The binder covers a patch of a Peptostreptococcus phosphoesterase where an exposed strand edge runs beside hydrophobic side chains, bordered by a helix and acidic loop residues. A 64-residue minibinder, it meets this surface mainly with its first strand and its helix.

Target sequence: MKLLILSDTHGNRRSMDKLVPFISQEIDLMIHAGDNFRDSIYLKDKTSKPIMAVRGNCDFEIADGELVFELEGLTFMLVHGHMHRVKYGLEVLAQDAHEKGADIVIFGHTHIKENKIIGGVEMINPGSLSLPRDGIKGSYVVMDLENGKYTYSYYDN

Starting binder: QKKRTIKIRRRNLKIKVTFDEKGNPVKMEIVITGGDNLKKKLKFIETLMELLGIKAKVELYFKN

Computed backbone of the complex, before any changes:
Amino acid sequence: MKLLILSDTHGNRRSMDKLVPFISQEIDLMIHAGDNFRDSIYLKDKTSKPIMAVRGNCDFEIADGELVFELEGLTFMLVHGHMHRVKYGLEVLAQDAHEKGADIVIFGHTHIKENKIIGGVEMINPGSLSLPRDGIKGSYVVMDLENGKYTYSYYDN
Amino acid sequence: QKKRTIKIRRRNLKIKVTFDEKGNPVKMEIVITGGDNLKKKLKFIETLMELLGIKAKVELYFKN
């Protein structure tokens, strides 16, 4: 199973459109960590691929701020990260994820790529697809997931 | 061959979505426990159906 993990698209259709052929041909499920929730609807409509999405701090939609879901024997927690104050550290989010039994946390908000393991929880921020704060090019993650095992890589948009 | 599933859990709400081998959603099973916030639960379900592209069978189960 091949996942596309992205965040902080901020209505930038050009950045999203670059990925549409790849998503349509190669991706089984998208995960969008917010800002903006309506960009997830855009991507789903353009690609006809399912997406898991949450609201971010710039969202006005009544979508949920958090999702916890199980996929291929792994538990994912999806948040934007603004409610967990991820700009100031990951300890609050990691503790919440641990208490919920998450194996993997997907978050955004900072526009900075970040991955680390805290308390056995894989913490993944794909960076911003369109408005990076850690370089010139936007970024995303592609994850291969099967039978409780996963590998992933960062990509420039 | 195992069909792929997504299981979403929330307080007093469990959802299981089953996909076919082509990646199309073919079934959604919903268990609602407790009667509070039903309008919010139904709105969440509606939104999830849109994002996952679910136009298939939906089965609702209510438990106390």

All structures and outcomes here are computed predictions, untested by experiment. Each trial makes swaps in the working design, the best so far, which is initially the starting binder. Residues belong to the binder unless marked as the target's.

## Trial 1

Does binding survive L51D+L52Y intact?

No, it is predicted to weaken sharply. In the binder's helix, L51 rests against target F37, S40 and I51, and L52 against target P50. The variant cannot be placed reliably. Burying aspartate among hydrophobic groups is a plausible cost, though the tyrosine may contribute.

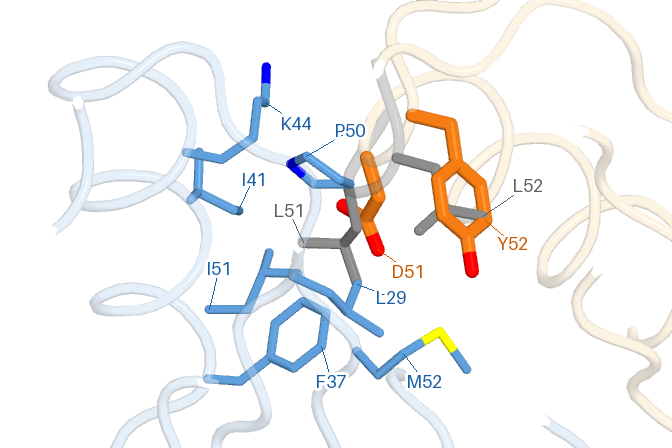
L51D+L52Y laid onto the earlier pose near target F37, P50 and I51, with old side chains gray, new ones orange and target residues blue. In every panel, a dashed line is a polar contact in that particular model; some don't hold up in repeat predictions, and the text doesn't count them.

## Trial 2

Is F44R+L48W a favourable change for binding?

No, the prediction is strongly unfavourable. On the helix, F44's packing against target D64 and L67 gives way to a salt bridge with target D64. W48 keeps the leucine's contact with target M52 and reaches target L67 and D64. These new contacts do not explain the loss, though crowding might.

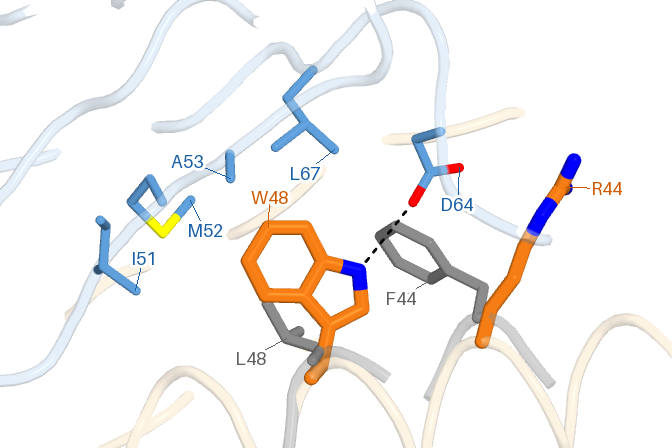
F44R+L48W beside target M52, D64 and L67.

## Trial 3

What verdict describes the predicted effect of I8K+L52W on binding?

Decline, and a steep one. I8, on the first strand, lies against target M52, and L52 against target P50. With no dependable model of the variant complex, charge and bulk at this hydrophobic patch are only suspects.

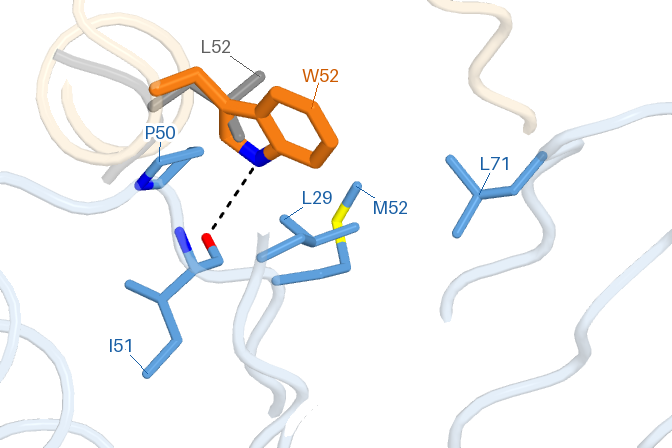
L52W near target L29, P50 and M52.

## Trial 4

Is R10K+I45V affinity-enhancing, affinity-reducing or affinity-neutral?

It is predicted to be affinity-neutral. Lysine preserves the first strand's salt bridge to target D64, and helix position 45 makes no lasting target contact with either side chain. The working design stays.

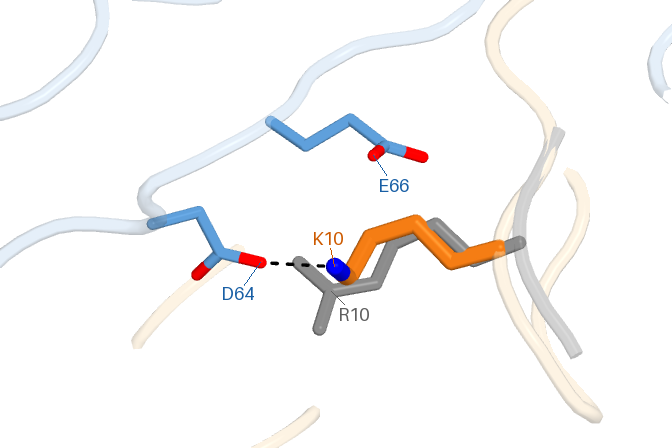
R10K beside target D64 and E66.

## Trial 5

How does the R4Y+F44L variant bind compared with the working design?

It is predicted to bind more tightly. On the first strand, Y4 gives up arginine's salt bridges to target D28 and E72, keeps target M1 and adds target L71. L44 still touches target D64 but leaves target L67. Elsewhere, I6 gains target M52 and L51 gains target I41, while L52 loses target P50. Better hydrophobic fit may outweigh the lost salt bridges, but neither swap can be credited alone. Both enter the working design.

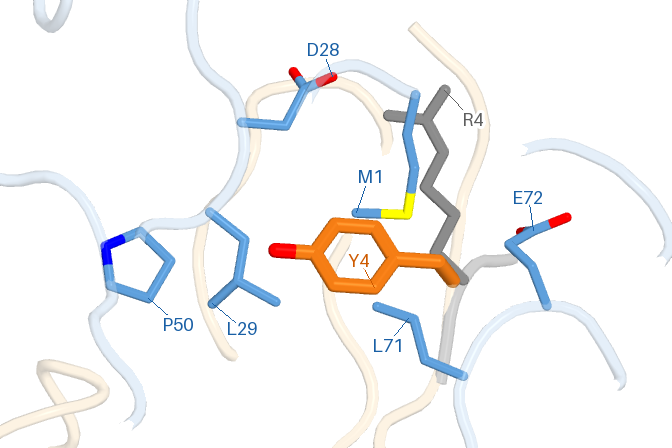
R4Y among target M1, D28, L71 and E72.

## Trial 6

Imagine the working design altered only by F19M+L51Y. How would its affinity compare?

Computed affinity is much lower. Position 19, on the second strand, still meets target P50. Y51 retains most of leucine's contacts but loses target S40, and T47 parts from target F37. The ring may be too large to let the helix settle.

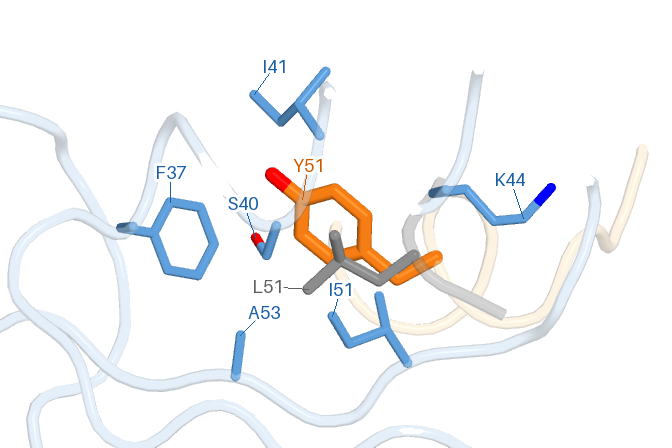
L51Y among target F37, S40, I41 and I51.

## Trial 7

Does binding come through L44E+L51R intact?

No, modelled binding weakens greatly. E44 loses contact with target D64, perhaps through repulsion. R51 keeps only target F37, forfeiting leucine's other packing and its backbone hydrogen bond to target I51. Either new charge could be unseating the helix.

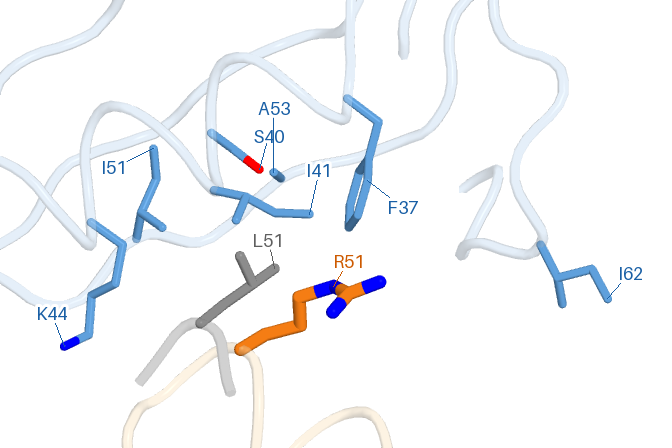
L51R near target F37, I41 and I51.

## Trial 8

Could you say whether K2R+L44V favours binding?

It is neutral in the prediction. Loop residue K2 forms a salt bridge with target E146, which arginine only grazes, while valine keeps leucine's contact with target D64. That salt bridge seems dispensable. Neither swap is kept.

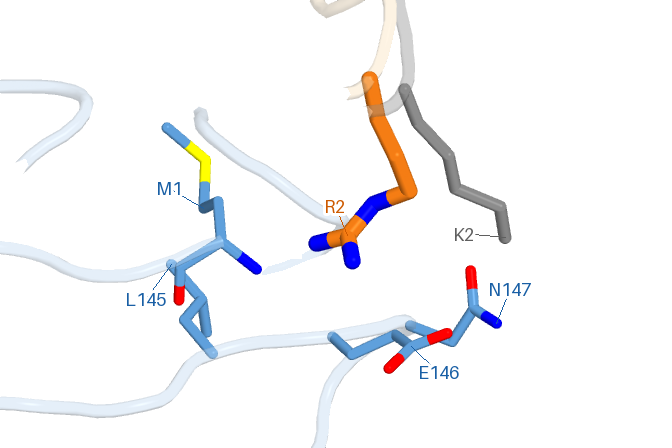
K2R near target M1, L145 and E146.

## Trial 9

What effect is R9I+L51M expected to have on binding?

None, or nearly none. I9 keeps the strand's backbone hydrogen bond to target V68 but loses arginine's salt bridge to target E70 and hydrogen bond to target K100. Methionine, flexible and nonpolar, reproduces most of L51's contacts, which may explain its tolerance. The working design is unchanged.

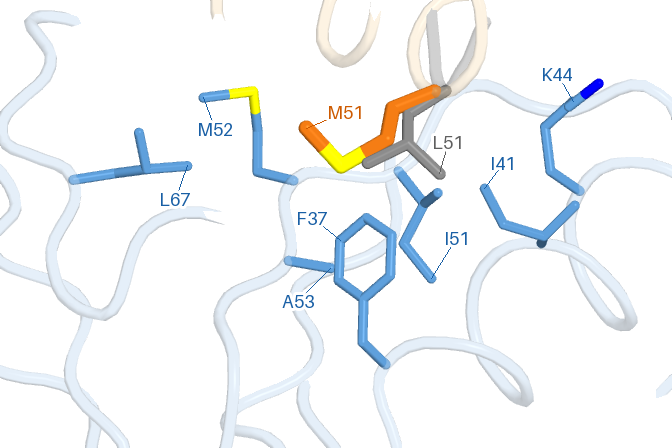
L51M among target F37, I41 and I51.

## Trial 10

How would you categorise E50V+L51K: enhancing, reducing or neutral for affinity?

Strongly affinity-reducing, by prediction. Helix residue E50 only brushes target I41 and K44, whereas L51 nestles among target F37, I41 and I51. The variant's placement is uncertain, but a charge at position 51 is again the likelier cause.

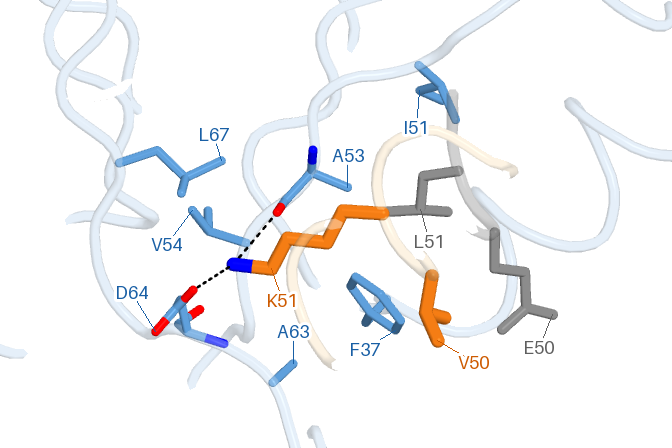
E50V+L51K with target F37, I51, A53 and D64.

## Trial 11

Compared with the working design, how does the Y4M+R9A variant bind?

It is modelled to bind about as well. M4 keeps tyrosine's contacts with target M1 and L71 and adds target L29. A9 loses arginine's polar links and scarcely reaches target V68, but K7 takes over the salt bridge to target E70, possibly compensating. Neither swap carries forward.

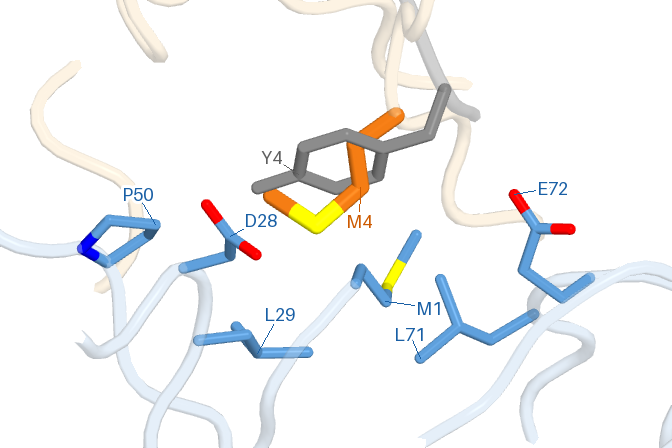
Y4M beside target M1, L29 and L71.

## Trial 12

Suppose only R10K+E50Y separates a variant from the working design. How would its affinity compare?

Predicted affinity is roughly unchanged. K10 maintains the salt bridge to target D64, and Y50 replaces glutamate's glancing contacts with a hydrogen bond to target D45. That bond may add little in competition with water. The pair is set aside.

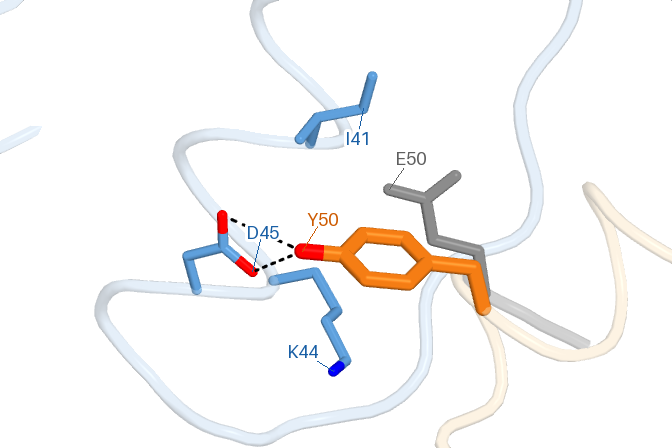
E50Y near target I41, K44 and D45.

## Trial 13

Does binding withstand K2S+I6E?

No, it is predicted to be far weaker, and no trustworthy bound arrangement emerges. In the working design, K2 pairs with target E146, and strand residue I6 sits against target L29, M52 and F69. Since trial 8 tolerates losing that pairing, glutamate in the hydrophobic cluster is the stronger suspect.

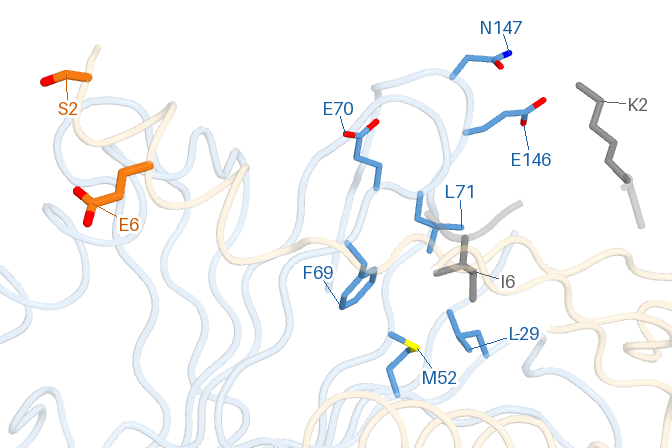
K2S+I6E laid onto the earlier pose near target L29, M52, F69 and E146.

## Trial 14

Would E50I+L52H be a favourable change?

No, it is computed to be highly unfavourable. I50 loses glutamate's light contacts. Where L52 rests on target M52, histidine meets target P50 and hydrogen-bonds to the backbone of target I51. L51 loses its own backbone bond to that residue, suggesting that histidine disturbs the helix's seating.

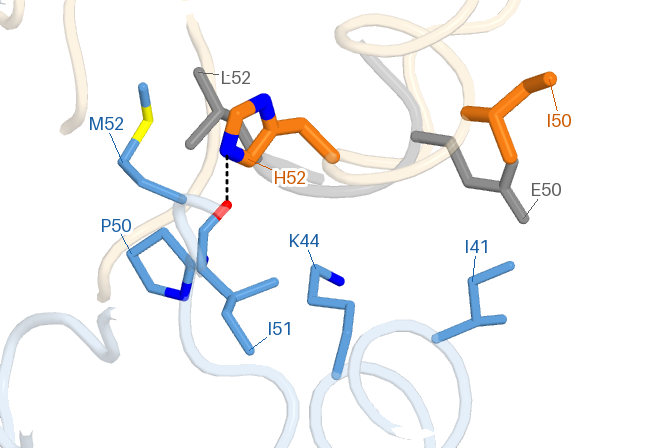
E50I+L52H near target I41, P50, I51 and M52.

## Trial 15

Which verdict sums up the predicted binding consequence of I8V+R10K?

Improvement. V8 only skims target M52, V68 and F69, whereas isoleucine presses on target M52, and K10 retains the salt bridge to target D64. E50 settles against target I41 while L51 leaves target S40. The contacts offer no clear explanation. R10K's earlier neutral pairings hint at I8V without isolating it. Both swaps join the working design.

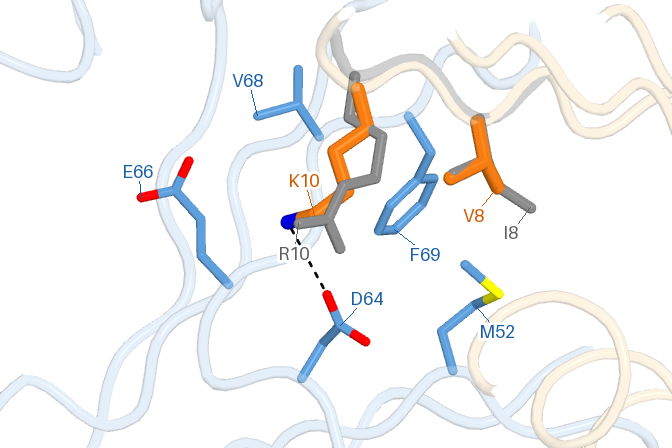
I8V+R10K beside target M52, D64, V68 and F69.

## Trial 16

Does K7R+E50Y count as affinity-enhancing, affinity-reducing or affinity-neutral?

Affinity-neutral, as modelled. Strand position 7 bonds to target E70 through the backbone, which arginine does equally well. Y50 stays against target I41, trading a backbone hydrogen bond with target K44 for a bond to target D45. The working design stands.

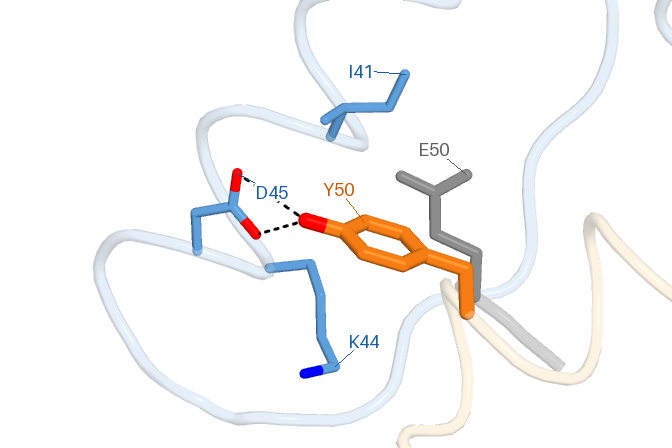
E50Y beside target I41, K44 and D45.

## Trial 17

How does binding by the T47S+E50Y variant compare with the working design's?

It is expected to be much the same. On the helix, serine lacks threonine's methyl group and hardly reaches target F37. Y50 exchanges target I41 and K44 for a hydrogen bond to target D45. These changes may be minor or may cancel, and neither is kept.

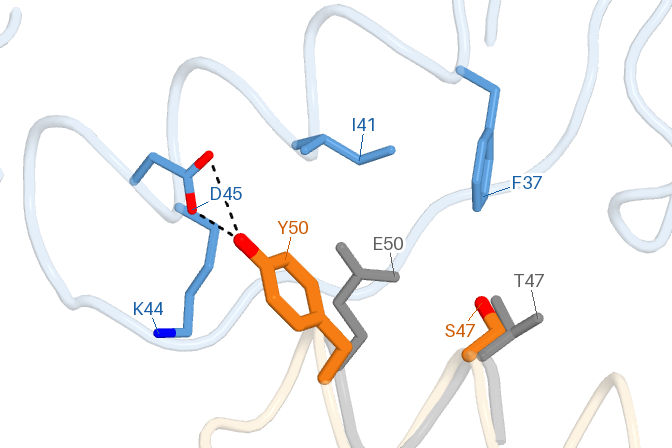
T47S+E50Y near target F37, I41 and D45.

## Trial 18

Picture the working design with just K22N+E50Y added. How would affinity compare?

Computed affinity is comparable. Loop position 22 has no persistent target contact before or after, and Y50 again bonds to target D45 instead of target K44, apparently an even trade. Neither swap is adopted.

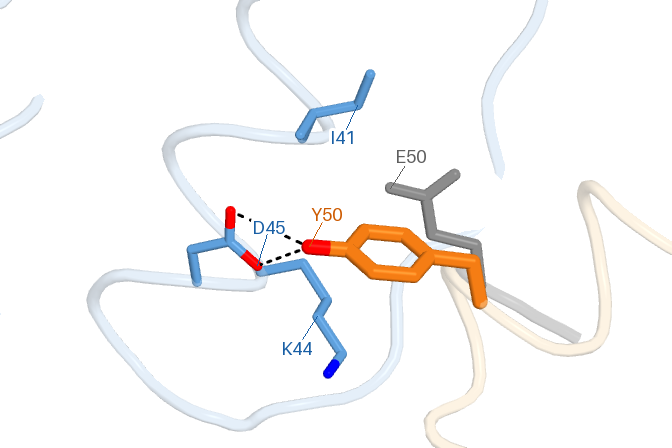
E50Y with target I41, K44 and D45.

## Trial 19

Does binding survive K43R+E50Y intact?

Yes, it is predicted to stay about the same. Lysine and arginine at helix position 43 both lean on target I62, probably through their hydrocarbon stems, and Y50 repeats its exchange of hydrogen bonds. The working design stays.

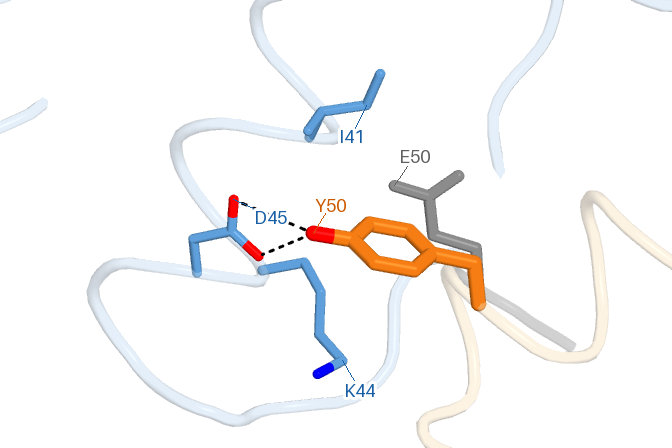
E50Y alongside target I41, K44 and D45.

## What this target wants

The best design carries R4Y+I8V+R10K+F44L. It is predicted to bind far better than the starting binder, with a confidently modelled interface.

Final binder: QKKYTIKVRKRNLKIKVTFDEKGNPVKMEIVITGGDNLKKKLKLIETLMELLGIKAKVELYFKN

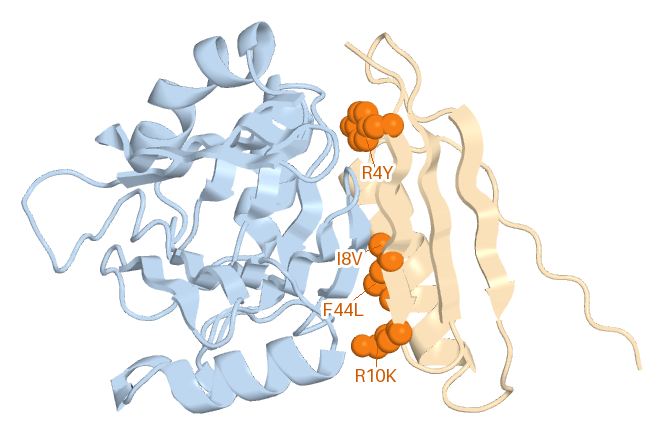
The final complex, with the target pale blue, the binder pale orange and side chains that differ from the start as orange spheres.

The predictions favour a binder strand paired through its backbone with target V68 and E70. Along it, they favour tyrosine or methionine at position 4 against target M1 and L71, isoleucine at 6 against target L29, M52 and F69, a small hydrophobic residue at 8, and a positive charge at 10 facing target D64.

On the helix, they favour leucine or valine at 44, leucines at 48 and 52 over target M52, and leucine or methionine at 51 against target F37, I41 and I51. Positions 7, 9, 43, 47 and 50 appear more forgiving.

Because every swap comes paired, individual preferences remain inferences. Still, the predictions argue against charges at 6, 8, 44 and 51, and against aromatic rings at 48, 51 and 52, even when they bring a new hydrogen bond.